# Substitutions in a minibinder against Photosystem I P700 chlorophyll a apoprotein A2

The target was Photosystem I P700 chlorophyll a apoprotein A2 from Actinomyces, or possibly one domain of it.

Target sequence: MAAATKSATAEPTTIVKQPASAGPGNPRVVQPVDRVVTPVSRSSSSDSAVTYSSDGQTTVASLSGDVTFDVDSATLTDRAKQVLDEIVTRWNGKPPATVTVVGHTDSVADDAYNQTLSEQRAKAVADYLTSKVASLNVQSSGKGESEPVASETNPDGSVNEAGKAANRHVDVRWG

Starting minibinder: NKKLKKIHKKLLKEYKKLLKKAAKNGEFDEDIIDKIFLKIMMKARKEIKDDYPKKESKKFFKKLSKSLKKEEKEFKKLIS

Predicted starting complex, target first:
Amino acid sequence: MAAATKSATAEPTTIVKQPASAGPGNPRVVQPVDRVVTPVSRSSSSDSAVTYSSDGQTTVASLSGDVTFDVDSATLTDRAKQVLDEIVTRWNGKPPATVTVVGHTDSVADDAYNQTLSEQRAKAVADYLTSKVASLNVQSSGKGESEPVASETNPDGSVNEAGKAANRHVDVRWG
Amino acid sequence: NKKLKKIHKKLLKEYKKLLKKAAKNGEFDEDIIDKIFLKIMMKARKEIKDDYPKKESKKFFKKLSKSLKKEEKEFKKLIS
């Protein structure tokens, strides 16, 4: 009997940064600062389907698993194809030499299932990109639940659904 | 749980059938095997849903996935 339930608890890194000061007495907003020590360009679609992060050399497009795939599926939704088309358009006819695609899951299902699902999801994204840019070298892999980006449990012990949603994603990286 | 064991046996039998079919069609590669694996696990999730305590369901899915992966390995040896 395996009594250990693996808990992949990753606290979000929050560093309080003040917005540009307007003067004494302005309220300060506590904002989470993801892993940023240097300036990072970030943009997200309004439906949270994709978030782009760039440091000027490397760009990561983080695709929401919930928008990119149906539940328990590695079949791309129409919205996923739109996002991937936008990535190809962003390359403006100069695709990168190599693109890395990595799939991730939350910790709900077992390891073998999550590993297989994440691999198939990453492969689906990679195959789509290659179908649009035949010369593209796309390398795909799945990490299952092993690399969470957020805690799936709130400090009070309740389920953190936002954390689970954040962990369900596919990263498309170039540069 | 007798009901969960029956479901496990049924799904494993279906998995074996799908592996044999893929091999007969000349479509036995890792991509197709993974799709069959996910199909069976999805059927299991639909049959189980929320009908059982979480701990019991998690044990069932872990046991089922292990059985499917073991069967996949054994089947690959037979057709290699």

All structures here were computer models, and every effect on binding was predicted from them rather than measured.

## Along the binder's second helix

The first mutant was Asp34Thr/Phe37Met. The binder's Asp34 had rested against target Thr116 and Gln120, hydrogen-bonding to the latter close to the like charge of Glu119, while Phe37 had lain across target Ala112, Tyr113 and Thr116. The mutant ranked lower, leaving the starting design as the incumbent. Thr34 kept only a contact with Gln120, Met37 missed Ala112, and the binder shifted. Its Asp31 lost target Gln120 and Lys123, and its Arg45 traded a salt bridge to target Asp72 for one to Asp106, near the like-charged Arg168. Either substitution could have unseated the helix.

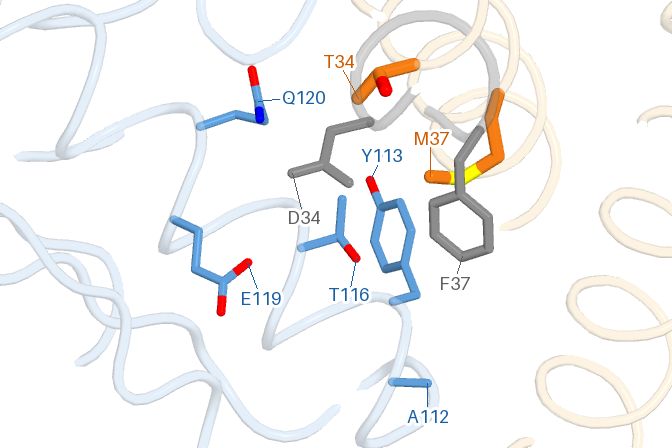
Asp34Thr/Phe37Met beside target Ala112, Tyr113, Thr116, Glu119 and Gln120, with old side chains in gray, new ones in orange and target residues in blue. Dashes in these pictures mark polar contacts in a single prediction; only those that persist from model to model count as bonds in the text.

Arg45Ile replaced the binder arginine that leaned on target Asp72 and formed a salt bridge with it. The modelled interaction was essentially unchanged, and the substitution was not kept. Ile45 settled against target Tyr113, so a nonpolar contact may have roughly compensated for the lost ion pair.

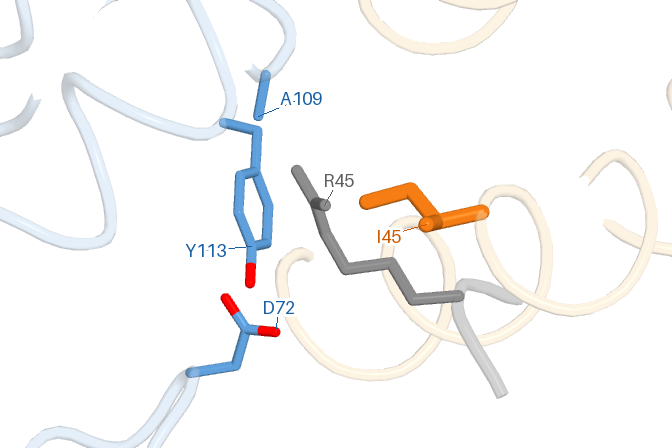
Arg45Ile with target Asp72, Ala109 and Tyr113.

Met42Arg changed another binder residue in contact with target Asp72. This mutant was predicted to bind more tightly and became the incumbent. Arg42 preserved the contact and added a hydrogen bond to the backbone of Asp72. A long, positive hydrogen-bond donor probably suited this acidic loop better than methionine did.

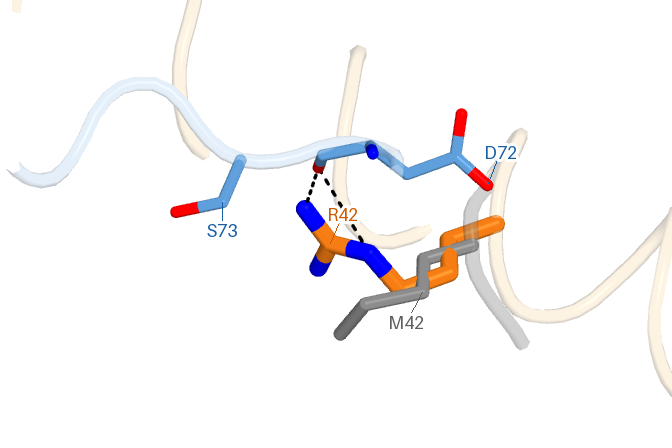
Met42Arg with target Asp72 and Ser73.

Phe37His altered the binder ring that covered target Ala112, Tyr113 and Thr116. The mutant ranked far lower and was dropped. It could not be placed reliably on the target, so its contacts were unknown. Histidine is smaller and more polar than phenylalanine, and was presumably a poor cover for these methyl groups and the tyrosine ring.

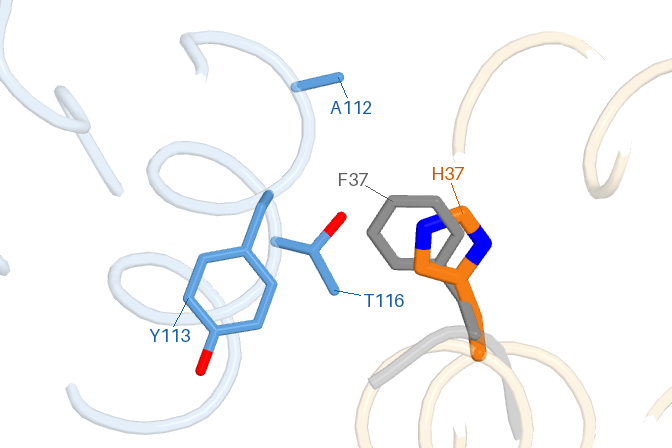
Phe37His with target Ala112, Tyr113 and Thr116.

Next came Leu38Val, at a binder residue nestled among target Tyr113, Thr116, Leu117 and Gln120. Predicted binding became much weaker, again without a trustworthy bound arrangement, and Leu38 stayed. Valine is also nonpolar, but it is shorter and its branched β-carbon is less comfortable in a helix. It may have failed to reach into the space that leucine filled.

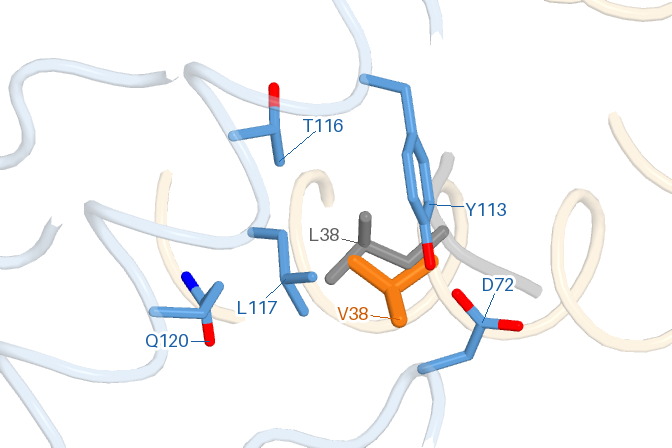
Leu38Val with target Asp72, Tyr113, Thr116, Leu117 and Gln120.

## The rim around target Asp110 and Gln120

On the binder's third helix, Phe61Leu replaced a ring that only grazed target Asp110. The mutant ranked about level with the incumbent and was not adopted. Leu61 made the same glancing contact, suggesting that the ring itself contributed little to the interface.

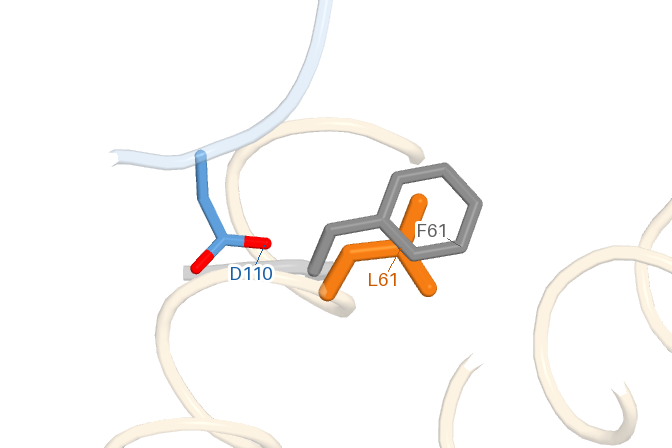
Phe61Leu with target Asp110.

Asp34Tyr revisited the binder aspartate that lay against target Thr116 and Gln120, hydrogen-bonded to Gln120 and sat near Glu119. The modelled interaction weakened sharply, and the incumbent stood. No dependable placement emerged. Tyrosine would have removed the repulsion from Glu119, but its bulk may not have fitted where the helices met. The earlier threonine mutant had ranked lower too, so the aspartate's own polar contact may also have mattered.

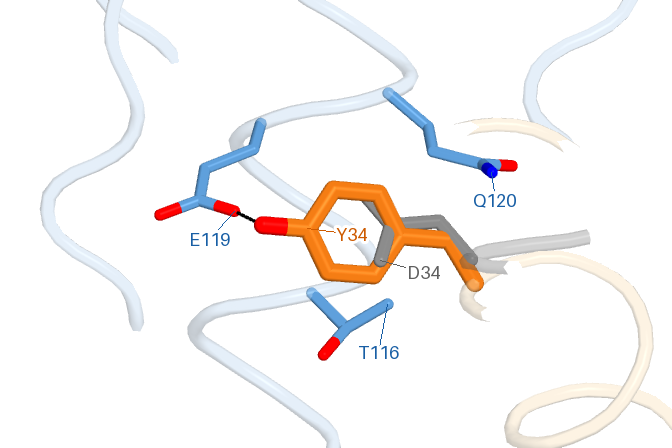
Asp34Tyr with target Thr116, Glu119 and Gln120.

Asp31Leu/Phe61Arg changed both ends of this rim. The binder's Asp31 had hydrogen-bonded to target Gln120 and touched Lys123, while Phe61 had skimmed target Asp110. The pair ranked far below the incumbent and was discarded. Arg61 did form a salt bridge with Asp110, and binder Arg42 reached target Tyr113. However, Leu31 merely brushed Gln120, and binder Ser65 lost its hydrogen bond to Asp110. The lost polar contacts plausibly outweighed the gains, though the two substitutions could not be judged separately.

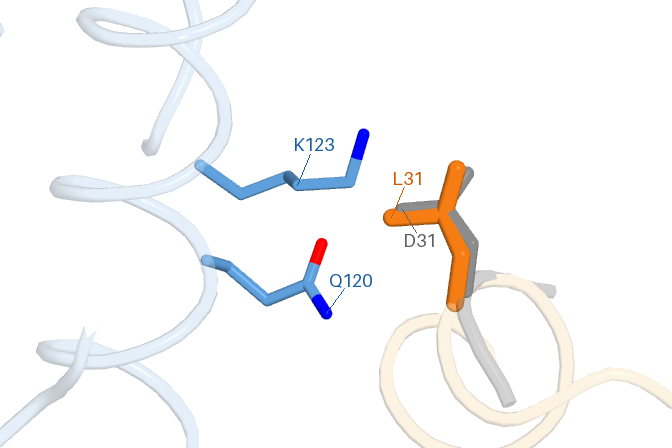
Asp31Leu with target Gln120 and Lys123.

## Beside the target's Asp72 loop

Arg45Ile was then tried with Arg42 in place. In this incumbent, binder Arg45 formed a salt bridge with target Asp72 and lay against Tyr113. This time the mutant ranked higher, and it became the incumbent. Ile45 touched Tyr113 only lightly, but binder Met41 gained a contact with target Asp110, and binder Lys62 a salt bridge with target Asp111. With Arg42 already engaging Asp72, a second arginine may have been dispensable, and removing it may have let the helices settle differently. That would explain why the same substitution had been neutral before.

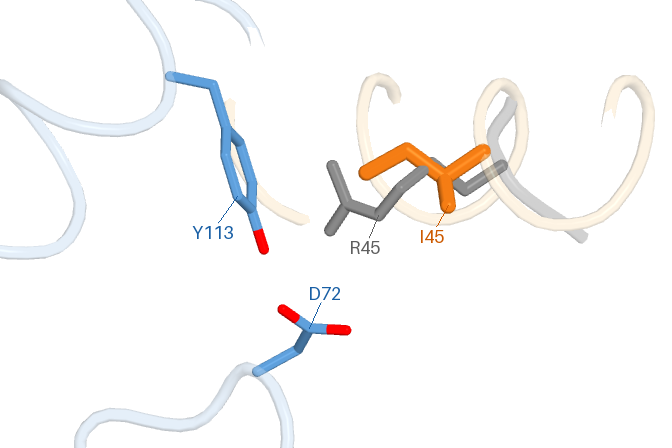
Arg45Ile with target Asp72 and Tyr113.

## Charges around the binder's periphery

Lys54Gln removed a charge from the binder's third helix, at a position with no persistent contact with the target. Predicted binding held about steady, and the incumbent was retained. Gln54 found no partner either. Nearby, binder Lys58 gained hydrogen bonds to the backbone of target Ser107 and Ala109 and a salt bridge to Glu145, while binder Met41 lost target Asp110. These rearrangements brought no net benefit.

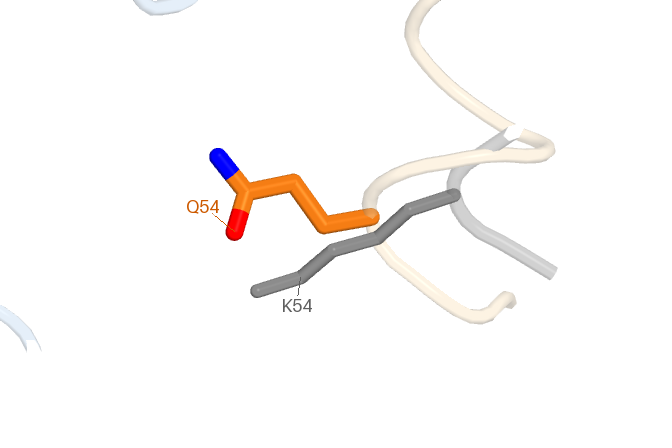
Lys54Gln, with no target residue close enough to be drawn.

Glu30Lys/Lys46Asn changed two residues of the binder's second helix, neither of which had consistently touched the target. The modelled interaction grew stronger, and both substitutions passed into the new incumbent. Lys30 formed a salt bridge with target Glu119, Asn46 stayed clear of the target, and binder Asp34 gave up its hydrogen bond to target Gln120. Reversing a charge beside Glu119 was an appealing explanation, but neither substitution was tested alone.

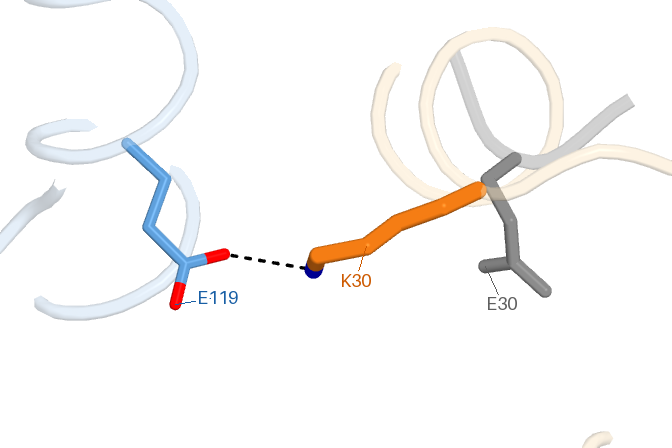
Glu30Lys with target Glu119.

Lys59Glu reversed the charge of another binder residue that lacked a regular partner on the target. It ranked lower and was set aside. Glu59 made no lasting contact, but binder Lys62 lost its salt bridge to target Asp111. A glutamate one helical turn away could have competed for that lysine, or made the helix less attractive to the acidic target surface.

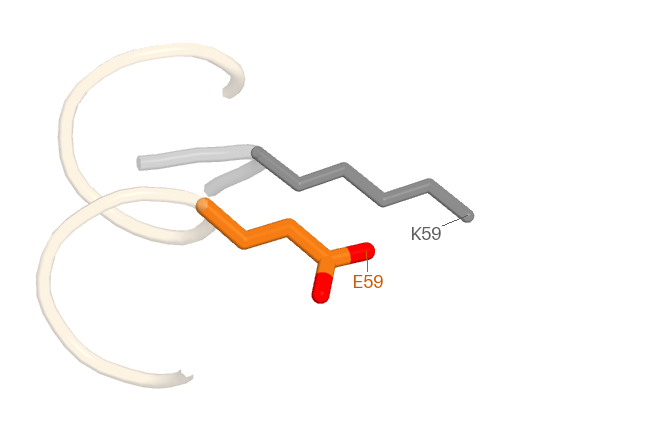
Lys59Glu, with no target residue close enough to be drawn.

Lys5Glu/Lys54Gln replaced lysines in the binder's first and third helices, both without stable target contacts. The mutant was predicted to bind more weakly, so the incumbent remained. Neither new residue engaged the target, and the contacts offered no explanation.

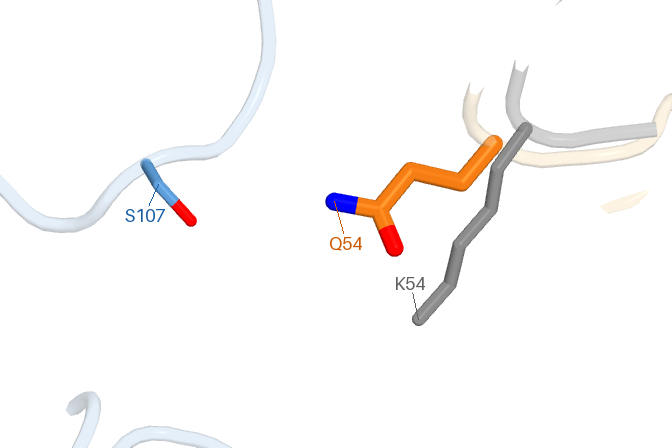
Lys54Gln with target Ser107, the old binder superimposed on the new pose.

Lys54Gln was also tested alone on this incumbent, where Lys54 still had no settled partner. It ranked lower and was not carried forward. Gln54 remained out of contact, binder Lys58 gained a hydrogen bond to the backbone of target Ser107, and binder Lys69 lost one to target Thr116. Since the substitution had been neutral earlier, its cost seemed indirect and dependent on the rest of the binder. It might also have accounted for the preceding result without any contribution from Lys5Glu.

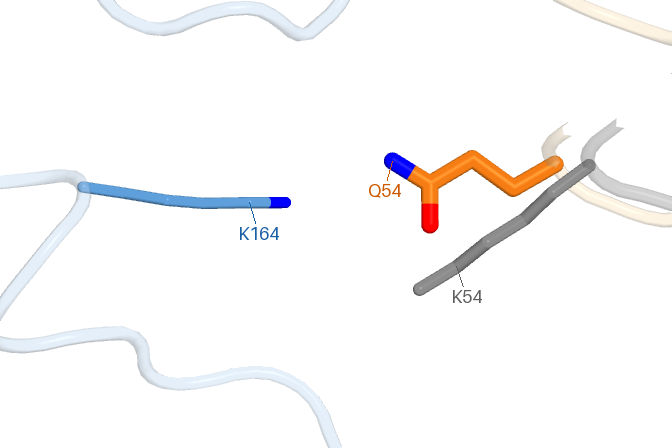
Lys54Gln with target Lys164, the old binder superimposed on the new pose.

## Across the target helix from Asp111 to Lys123

Phe37Tyr added a hydroxyl to the binder ring lying over target Ala112, Tyr113 and Thr116. Predicted binding weakened greatly, and Phe37 was retained. Tyr37 hydrogen-bonded to the backbone of Tyr113 and still touched Tyr113 and Thr116, but the Ala112 contact disappeared, as did the salt bridge from binder Lys62 to target Asp111. Accommodating the hydroxyl probably displaced the ring. Together with the histidine result, this pointed to a site that preferred a wholly nonpolar ring.

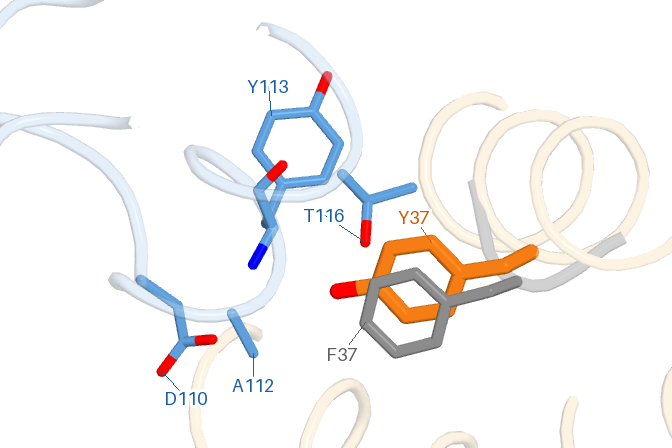
Phe37Tyr with target Asp110, Ala112, Tyr113 and Thr116.

Asp31Ala/Lys62Leu removed two charged binder side chains. Asp31 had hydrogen-bonded to target Gln120 and by now also formed a salt bridge with Lys123, while Lys62 had paired with target Asp111. The mutant ranked far lower and was rejected. Ala31 scarcely reached Gln120, and Leu62 only grazed target Asp110. Binder Lys58 gained a hydrogen bond to the backbone of target Ser107, but binder Arg42 and Lys69 lost theirs to target Asp72 and Thr116. Stripping charge pairs from both ends of the target helix likely loosened the whole interface, although each substitution's share was unknown.

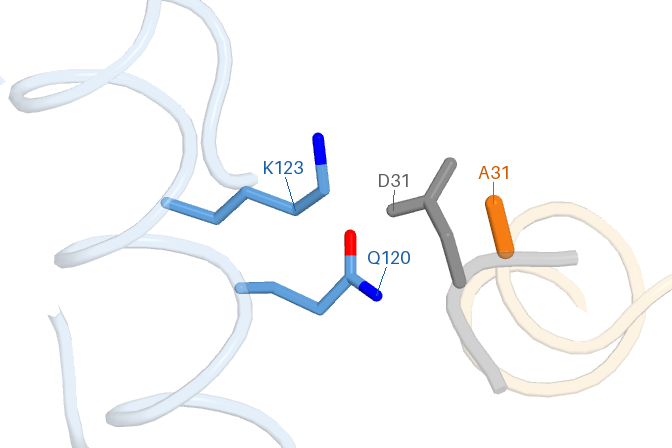
Asp31Ala with target Gln120 and Lys123.

## The interface as a whole

The best design carried Glu30Lys/Met42Arg/Arg45Ile/Lys46Asn. It ranked far higher than the starting design, and its interface was modelled with confidence.

Final minibinder: NKKLKKIHKKLLKEYKKLLKKAAKNGEFDKDIIDKIFLKIMRKAINEIKDDYPKKESKKFFKKLSKSLKKEEKEFKKLIS

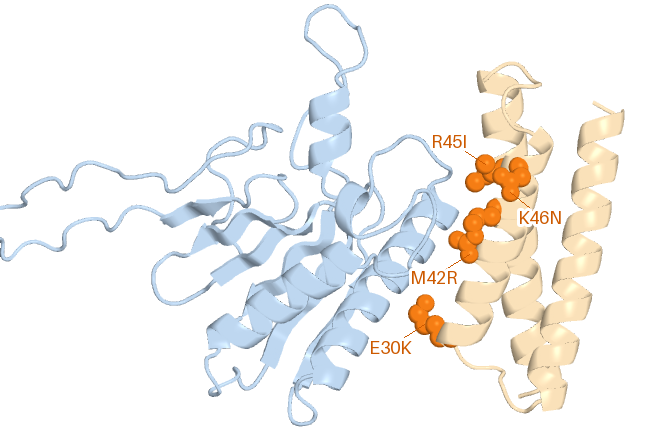
The whole final complex, with the target in pale blue, the binder in pale orange and side chains that differ from the start as orange spheres.

The predictions favored a closely fitted nonpolar center against target Ala112, Tyr113, Thr116 and Leu117. The binder supplied it with phenylalanine at 37 and leucine at 38, flanked by Met41 and, once Arg42 was present, isoleucine at 45. Beside that center, they favored keeping the small Asp34 against target Thr116 and Gln120, despite nearby Glu119.

Around the edge, they favored polar side chains matched to the target. Binder Arg42 engaged the Asp72 loop, and binder Ser65 and Lys69 hydrogen-bonded to Asp110 and Thr116. Binder Lys30 paired with Glu119, Asp31 with Gln120 and Lys123, and Lys62 with Asp111, though these three positions were only ever changed alongside another.

The changes to avoid, by these predictions, were a more polar ring at binder position 37, a shorter side chain at 38, a bulky one at 34 and, more tentatively, nonpolar replacements at 31 and 62. Giving up the binder's lysines at 54 or 59 never helped either, even though neither touched the target consistently.